Editing a minibinder against a Bacteroidales acetyltransferase

The starting design is a 63-residue helical minibinder, and it has no reliably predicted way of sitting on its target, a GNAT family N-acetyltransferase from Bacteroidales. Every structure and outcome here reflects how a predictive model sees the interface, and none comes from an experiment.

Target sequence: MIRDLQEKDIPRILDIWLDSNLEAHHFISDGFWFKNLPFVETTLPQSEVYVCLFHDSIVGFIGLSDDFIEGLFVASEYRSQGIGKQLLDYVKQEHHTLKLNVYIKNMRAVDFYKRNGFHINTNFIDEQTGENNHEMIWSKRQVL

Starting design: MSFTQDELAEIAGEVWRELKREGERFRFEELFVFRAAYDDEELRNEVAEAMLEYLEEARRRRR

Folding the sequences together gives this model.
């Protein structure tokens, strides 16, 4: 089941956010993610956020600003069960274009987005970390 | 001892890795304390010192 974020969800969402980023980004200092945690906590309630539930537990979420995916995260215990695709398909229904940034070294995420119809538009360096990123784009096909 | 926000964040990362080696994770309550400590210098120093004590104990257990 997918629904809108509720204030009560925020502690669990932050736990998923932190664990996912630390696991996926060994090439970045762990401190970077902890340093950004307060910013994420204050920003999430003001963003377009959907959560995925399994047996009444939050197992993943997706956050957006306009057409930009700020993040898509699945709890490590529930990965490879199609939850990421479900969340992505959910937001595709109401968006004509979606964009995101992903660290090039996060090969699992890059492959995931490619399989889900995203293509690399440009590359750039994230100035906060010095790491190379892809900007990736998806566009909805016209329905006649 | 006095710790900066960046030093607290780095220590927390080391704690996270040590917990993961033990099959543990930060609990919701511990993340809440970390967030409070980030902006409160006195709490930050106390939390950082407690985290360093944990790391020393955990590393000693592995020797």
């Amino acid at each position: 089941m997918i629904r809108d974020l509720q204030e009560k969800d925020i502690p669990r969402i932050l736990d998923i956010w932190l664990d996912s980023n630390l696991e996926a980004h060994h090439f970045i200092s762990d401190g970077f993610w902890f340093k950004n945690l307060p910013f994420v906590e204050t920003t999430l309630p003001q963003s377009e956020v959907y959560v995925c539930l399994f047996h009444d537990s939050i197992v993943g979420f997706i956050g957006l600003s306009d057409d930009f995916i700020e993040g898509l995260f699945v709890a490590s215990e529930y990965r490879s069960q199609g939850i990421g695709k479900q969340l992505l398909d959910y937001v595709k229904q109401e968006h004509h274009t979606l964009k995101l940034n992903v660290y090039i070294k996060n090969m699992r995420a890059v492959d995931f987005y490619k399989r889900n119809g995203f293509h690399i538009n440009t590359n750039f360096i994230d100035e906060q970390t010095g790491e190379n990123n892809h900007e990736m784009i998806w566009s909805k096909r016209q329905v006649l | 001892m006095s710790f900066t926000q960046d030093e607290l964040a780095e220590i927390a990362g080391e704690v996270w890795r040590e917990l993961k080696r033990e099959g543990e994770r930060f609990r919701f309550e511990e993340l809440f304390v970390f967030r409070a400590a980030y902006d409160d210098e006195e709490l930050r120093n106390e939390v950082a010192e407690a985290m360093l004590e944990y790391l020393e104990e955990a590393r000693r257990r592995r020797r």

Each round edits the working design, meaning the best one so far, and is judged against it. Edited positions always belong to the binder.

Q: What comes of A to V at position 12 together with Y to H at position 38?

A: A12 is in the binder's first helix and Y38 in its second, and without a settled pose neither has dependable contacts. The pair gives a predicted loss. The placement remains uncertain, so there are no contacts to explain the result or to single out either edit. Both are dropped.

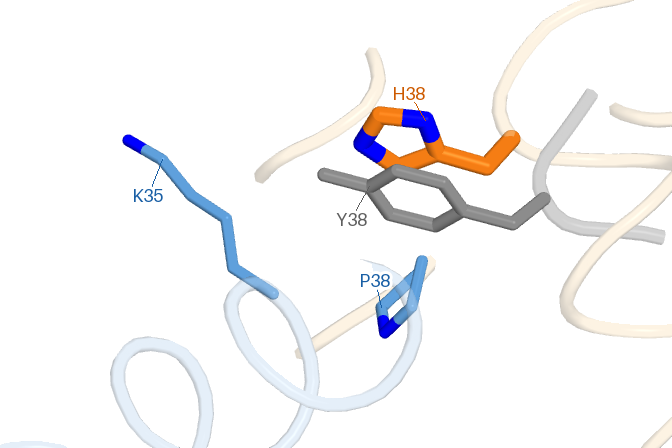
Y to H at position 38 near target K35 and P38, with the old side chain in gray, the new one in orange and target residues in blue. In every panel, a dashed line is a polar contact in that particular model; the discussion ignores those that don't recur across predictions.

Q: How does the design respond to R to M at position 35?

A: R35, in the second helix, also has no contacts that can be trusted. Predicted affinity increases sharply. The binder now takes a defined position, with M35 resting against target L14, L37, P38 and E41. This patch is mostly nonpolar, and a flexible, greasy methionine probably settles into it more easily than an arginine, whose charge is costly to bury. M35 joins the working design.

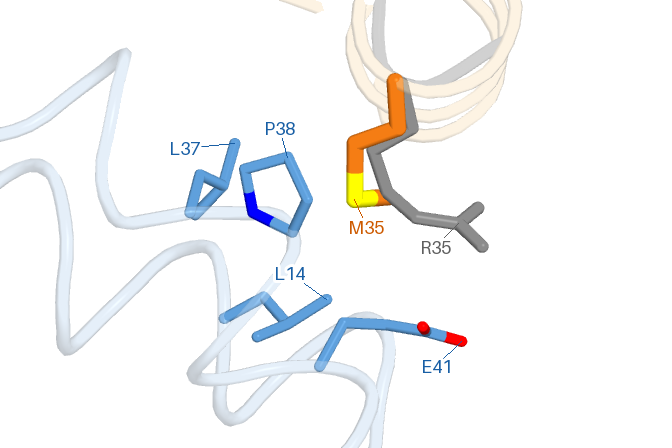
R to M at position 35, with target L14, L37, P38 and E41.

Q: What happens with A to G at position 9?

A: A9, in the first helix, lies against target G31, F34 and K35. Predicted binding is reduced. Glycine only grazes G31 and F34. Further along, binder W16 loses its hydrogen bond to target D19, while binder R17 loses its hydrogen bond to the backbone of target L22 and its packing on D30. The alanine methyl likely helps seat the helix, and glycine also makes helices floppier. Alanine stays.

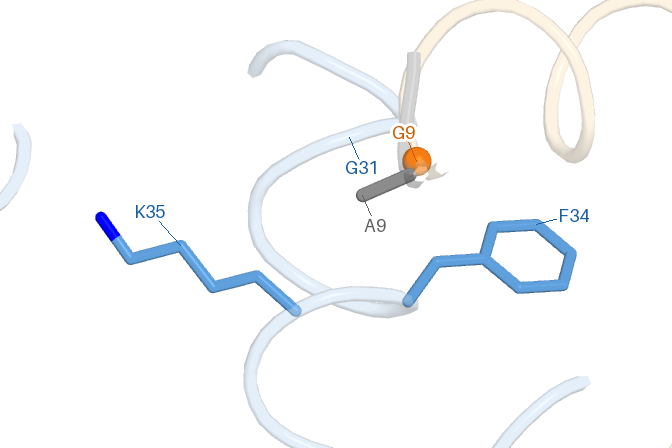
A to G at position 9, with target G31, F34 and K35.

Q: And R to A at position 25?

A: R25 sits in the loop between the helices and forms salt bridges with target D15 and D19, though it is also near the like-charged target R12. The edit is expected to reduce affinity. Alanine makes no lasting contact with the target. Pairing with the aspartates seems to be worth more than any relief from repulsion, and arginine is retained.

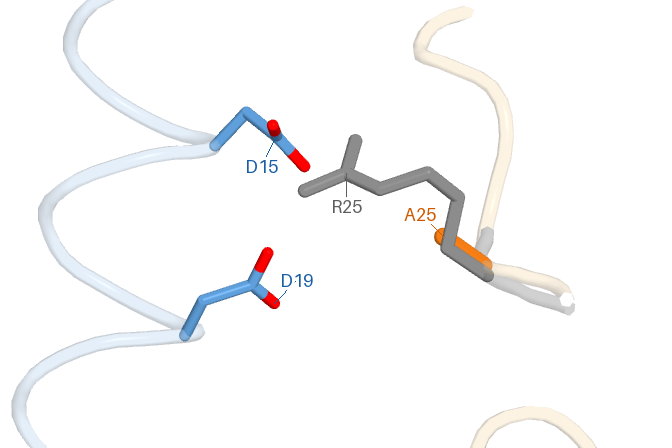
R to A at position 25, with target D15 and D19.

Q: What about W to Y at position 16 plus F to Q at position 32?

A: W16, in the first helix, hydrogen bonds to target D19 and packs against D19, L22, E23 and F34. F32, in the second helix, touches target P11. The result is a predicted gain. Y16 preserves the hydrogen bond and the packing on L22 and F34, while Q32 has no persistent target contact. Tyrosine may fit this partly polar spot more neatly, or glutamine may suit an exposed edge, but the round cannot separate them. Both are carried forward.

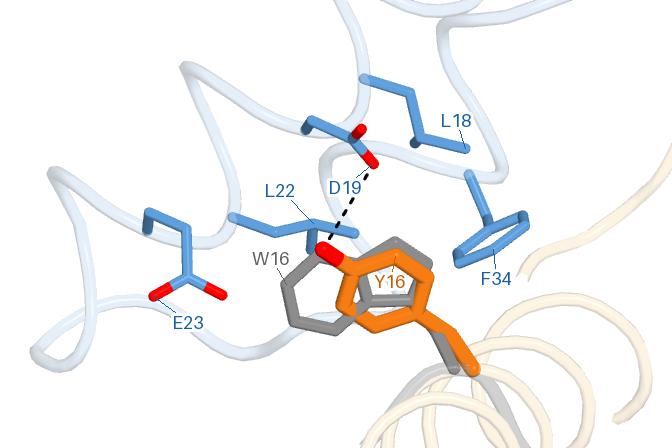
W to Y at position 16, with target L18, D19, L22, E23 and F34.

Q: Where do A to N at position 9 and E to H at position 10 lead?

A: In the first helix, A9 contacts target G31, F34 and K35, and E10 hydrogen bonds to target S29. Predicted affinity decreases steeply. N9 still meets G31 and F34 but not K35, and H10 holds on to nothing. Binder D6 loses its salt bridge with target K35, although binder K20 gains one with target D19. Asparagine may be awkward in this close-fitting spot, and histidine does not replace the bond to S29. Either could be responsible, and neither is kept.

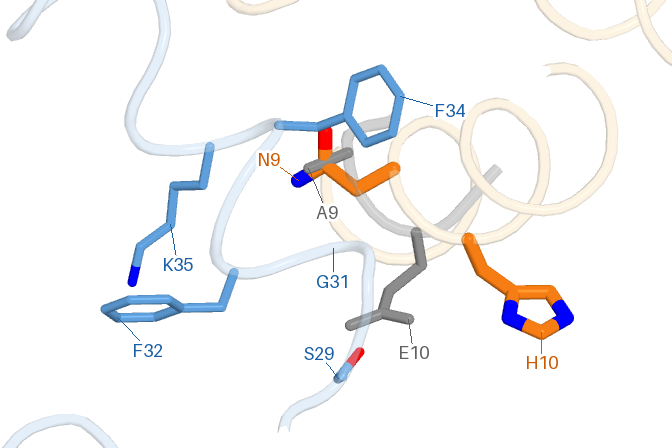
A to N at position 9 and E to H at position 10, with target S29, G31, F32, F34 and K35.

Q: What does E to L at position 10 do?

A: This time E10, the partner of target S29, changes alone. There is a predicted loss. Leucine merely brushes target S29 and G31. Its side chain cannot hydrogen bond, and it apparently finds too little packing along this target loop to compensate. The working design keeps glutamate.

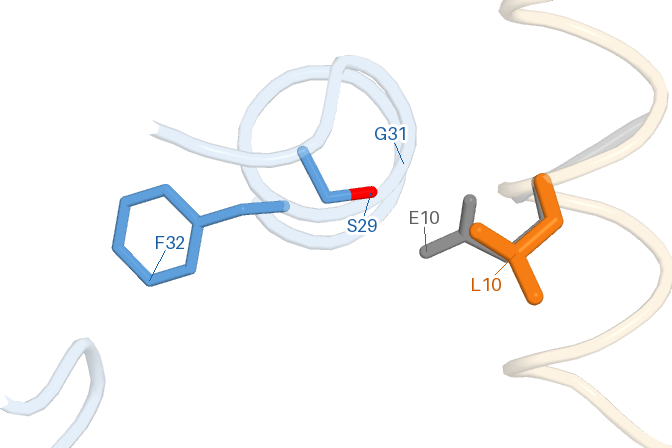
E to L at position 10, with target S29, G31 and F32.

Q: How does R to Y at position 25 fare?

A: The loop arginine is paired with target D15 and D19. Replacing it is expected to reduce affinity greatly. Tyrosine forms no stable contact with the target. A large neutral ring is evidently no substitute for a positive charge facing acidic residues, so the edit is discarded.

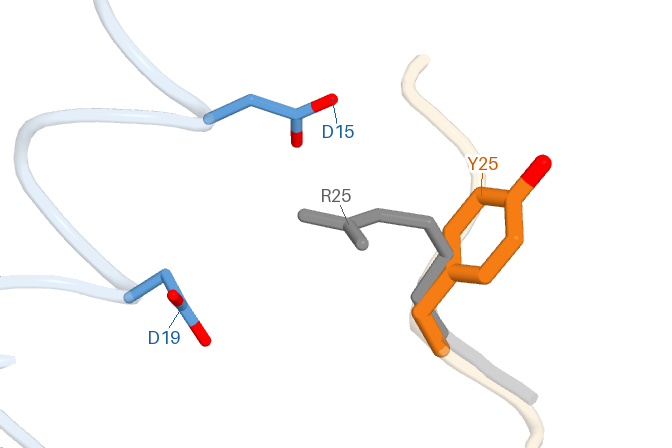
R to Y at position 25, with target D15 and D19.

Q: What follows from F to L at position 28 with L to M at position 31?

A: Both are in the second helix, where F28 leans on target P11 and L31 on target L37. Predicted binding is reduced. L28 still meets P11, and M31 spreads over target L14, D15, L18 and L37. Touching more of the target does not guarantee a better prediction, and these contacts leave the loss unexplained. Neither edit goes forward.

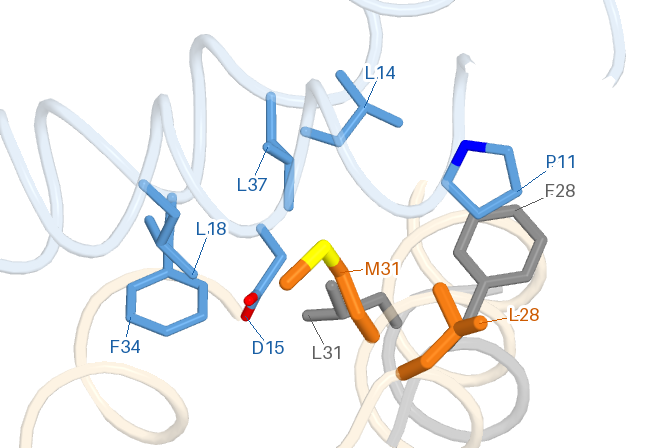
F to L at position 28 and L to M at position 31, with target P11, L14, D15, L18, F34 and L37.

Q: What is the effect of R to N at position 25?

A: Again the starting point is the arginine bridging to target D15 and D19. Predicted affinity decreases. Asparagine only skims D19, and binder K20 loses its salt bridge with target E23. The short, neutral amide probably lacks both the reach and the charge for this spot. R25 remains.

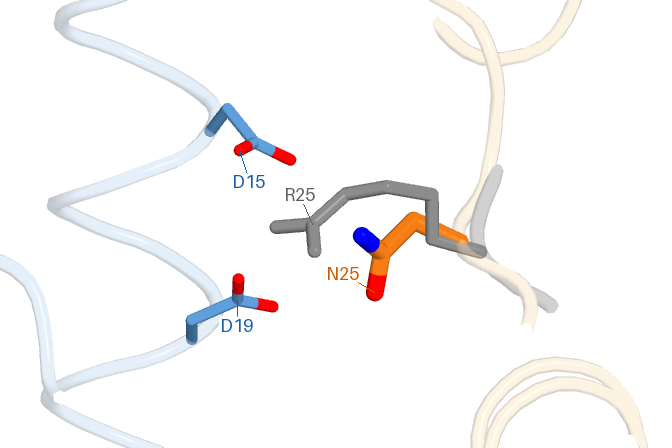
R to N at position 25, with target D15 and D19.

Q: What about its loop neighbor, with E to R at position 24?

A: E24 has no regular contact with the target. Predicted binding is essentially unchanged. R24 has none either, though binder K20 picks up a salt bridge with target D19 and binder R25 packs against that same aspartate. Position 24 likely faces solvent, where reversing a charge matters little. The edit is not adopted.

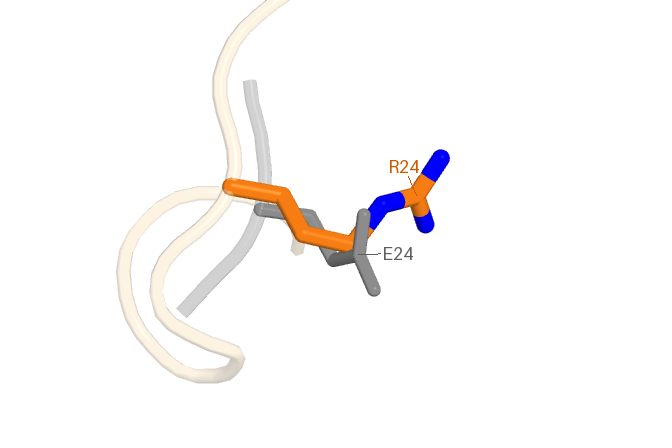
E to R at position 24, with no target residue near enough to draw.

Q: How does K to N at position 20 play out?

A: K20, late in the first helix, makes a salt bridge with target E23. The edit brings a large predicted loss. N20 no longer engages the target, and the distant salt bridge from binder D6 to target K35 disappears, while binder L31 gains contact with target D15. Losing a long, positive side chain beside this acidic stretch may shift the whole helix, and asparagine is also a poor helix former. Lysine stays.

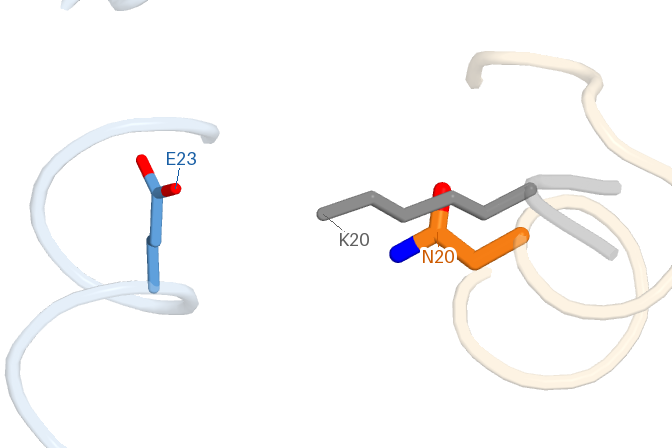
K to N at position 20, with target E23.

Q: What results from E to T at position 10?

A: E10 supplies the hydrogen bond to target S29. The swap is expected to reduce affinity. Threonine makes only glancing contact with target G31. It can hydrogen bond, but is probably too short to reach the serine, so being polar is not enough. Like histidine and leucine, it fails to reproduce glutamate's bond, and it is set aside.

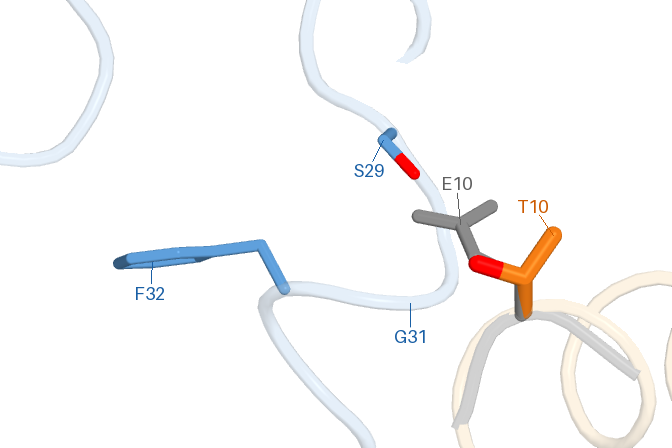
E to T at position 10, with target S29, G31 and F32.

Q: What happens with F to I at position 26?

A: Binder F26, in the loop, rests on target F34. Predicted affinity drops by a wide margin. Isoleucine still contacts F34, but binder K20 loses its salt bridge with target E23. A flat aromatic ring may match the target's phenylalanine better, or hold the loop in shape, though the contacts only partly account for so big a change. F26 is kept.

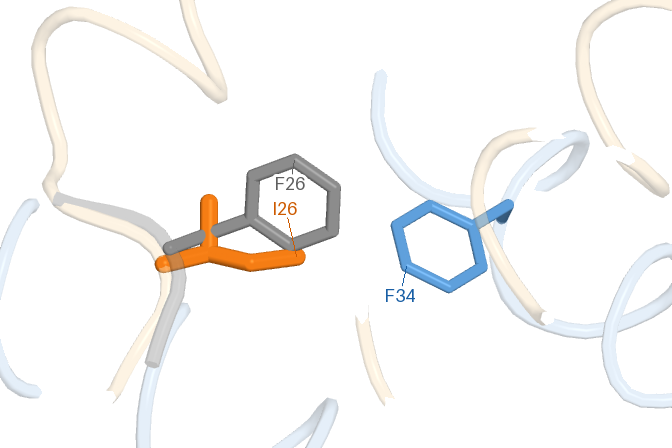
F to I at position 26, with target F34.

Q: And R to Q at position 25?

A: R25 still has its salt bridges to target D15 and D19. The outcome is a large predicted loss. Glutamine, though fairly long and polar, finds no lasting partner. Alanine, tyrosine, asparagine and glutamine all lack a positive charge, which is the likeliest common cause, although it does not explain why their losses differ in size. Arginine holds its place.

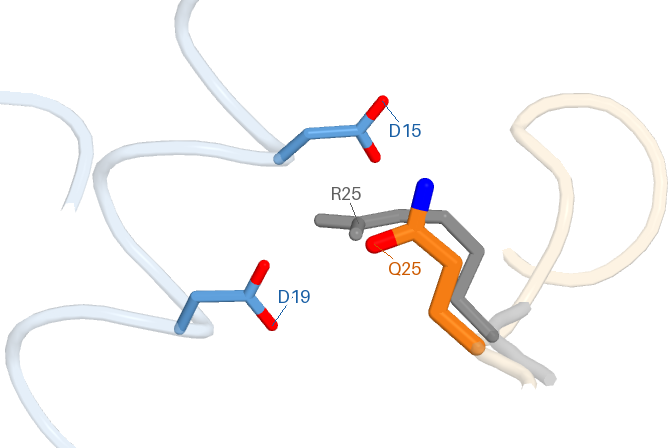
R to Q at position 25, with target D15 and D19.

Q: What does F to W at position 28 change?

A: F28 lies against target P11. Predicted binding stays about level. Tryptophan covers P11 and extends to target L14, so there seems to be room for a larger ring but little reward for it. The working design continues with phenylalanine.

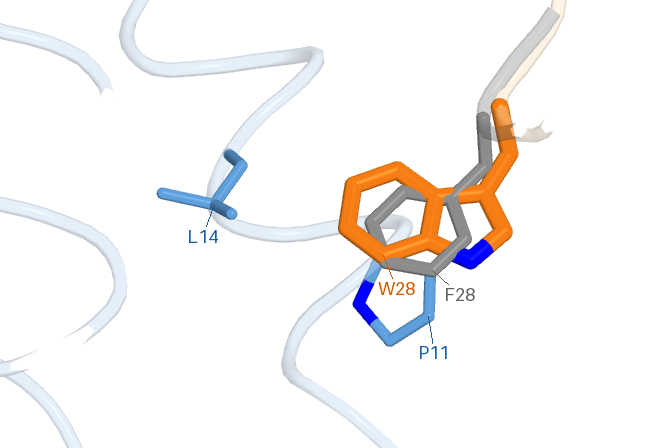
F to W at position 28, with target P11 and L14.

Q: How does Y to Q at position 38 turn out?

A: Y38, in the second helix, packs against target K35 and P38. The edit is expected to enhance affinity. Q38 makes just a light contact with K35. Elsewhere, binder K20 gains a salt bridge with target D19 and binder R25 packs on D19, while binder A9 loses contact with target F34. Removing the ring may let the binder settle differently, but the same D19 contacts appeared with R24 at no predicted benefit, so they are not a full explanation. Q38 is carried forward.

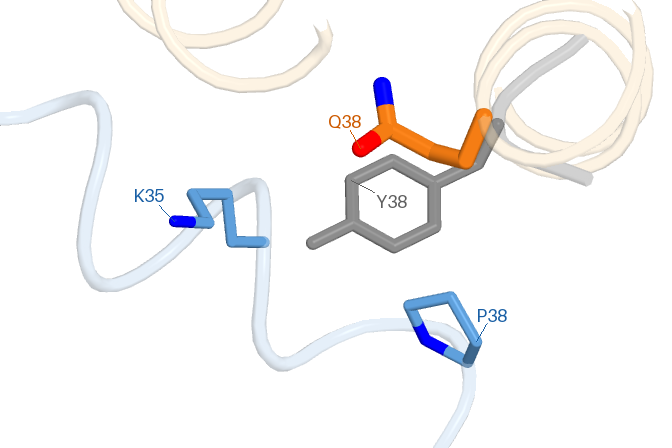
Y to Q at position 38, with target K35 and P38.

That makes it the best design of the run. With M35, Y16, Q32 and Q38, it has a confidently modelled interface and far better predicted binding than the start.

Final design: MSFTQDELAEIAGEVYRELKREGERFRFEELQVFMAAQDDEELRNEVAEAMLEYLEEARRRRR

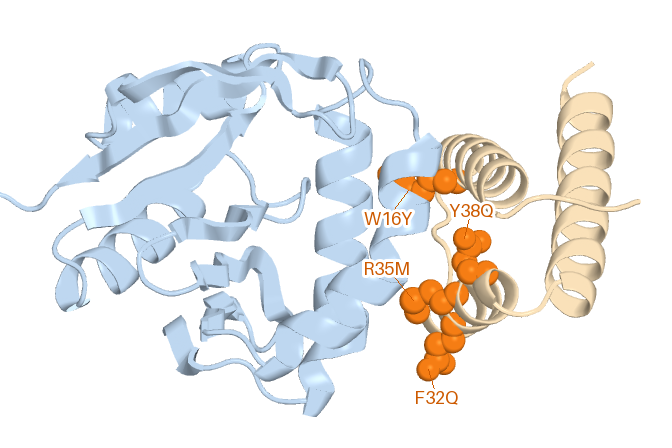
The final complex, with the target in pale blue, the binder in pale orange and the side chains that differ from the start as orange spheres.

The predictions favor a binder that covers the target's nonpolar helical surface and pairs with the charges around it. Methionine at binder position 35, against target L37, P38 and E41, gives the clearest gain. Target F34 is a hub, met by binder A12, Y16, F26 and F34, and the ring at position 26 is strongly preferred to isoleucine. Position 28 accepts phenylalanine or tryptophan over target P11 and L14, while alanine suits position 9, beside target G31 and K35.

Around that core, the predictions favor long, positive side chains at binder positions 20 and 25, facing target D15, D19 and E23, and glutamate at position 10 for target S29. Binder Y16 hydrogen bonds to target D19. Binder D6 and R17, never edited, pair with target K35 and D30, and R17 also bonds to the backbone of target L22. At position 38, glutamine is preferred to tyrosine despite touching less. The things to avoid, by these predictions, are arginine at 35, glycine at 9, and neutral replacements for the charged residues at 10, 20 and 25.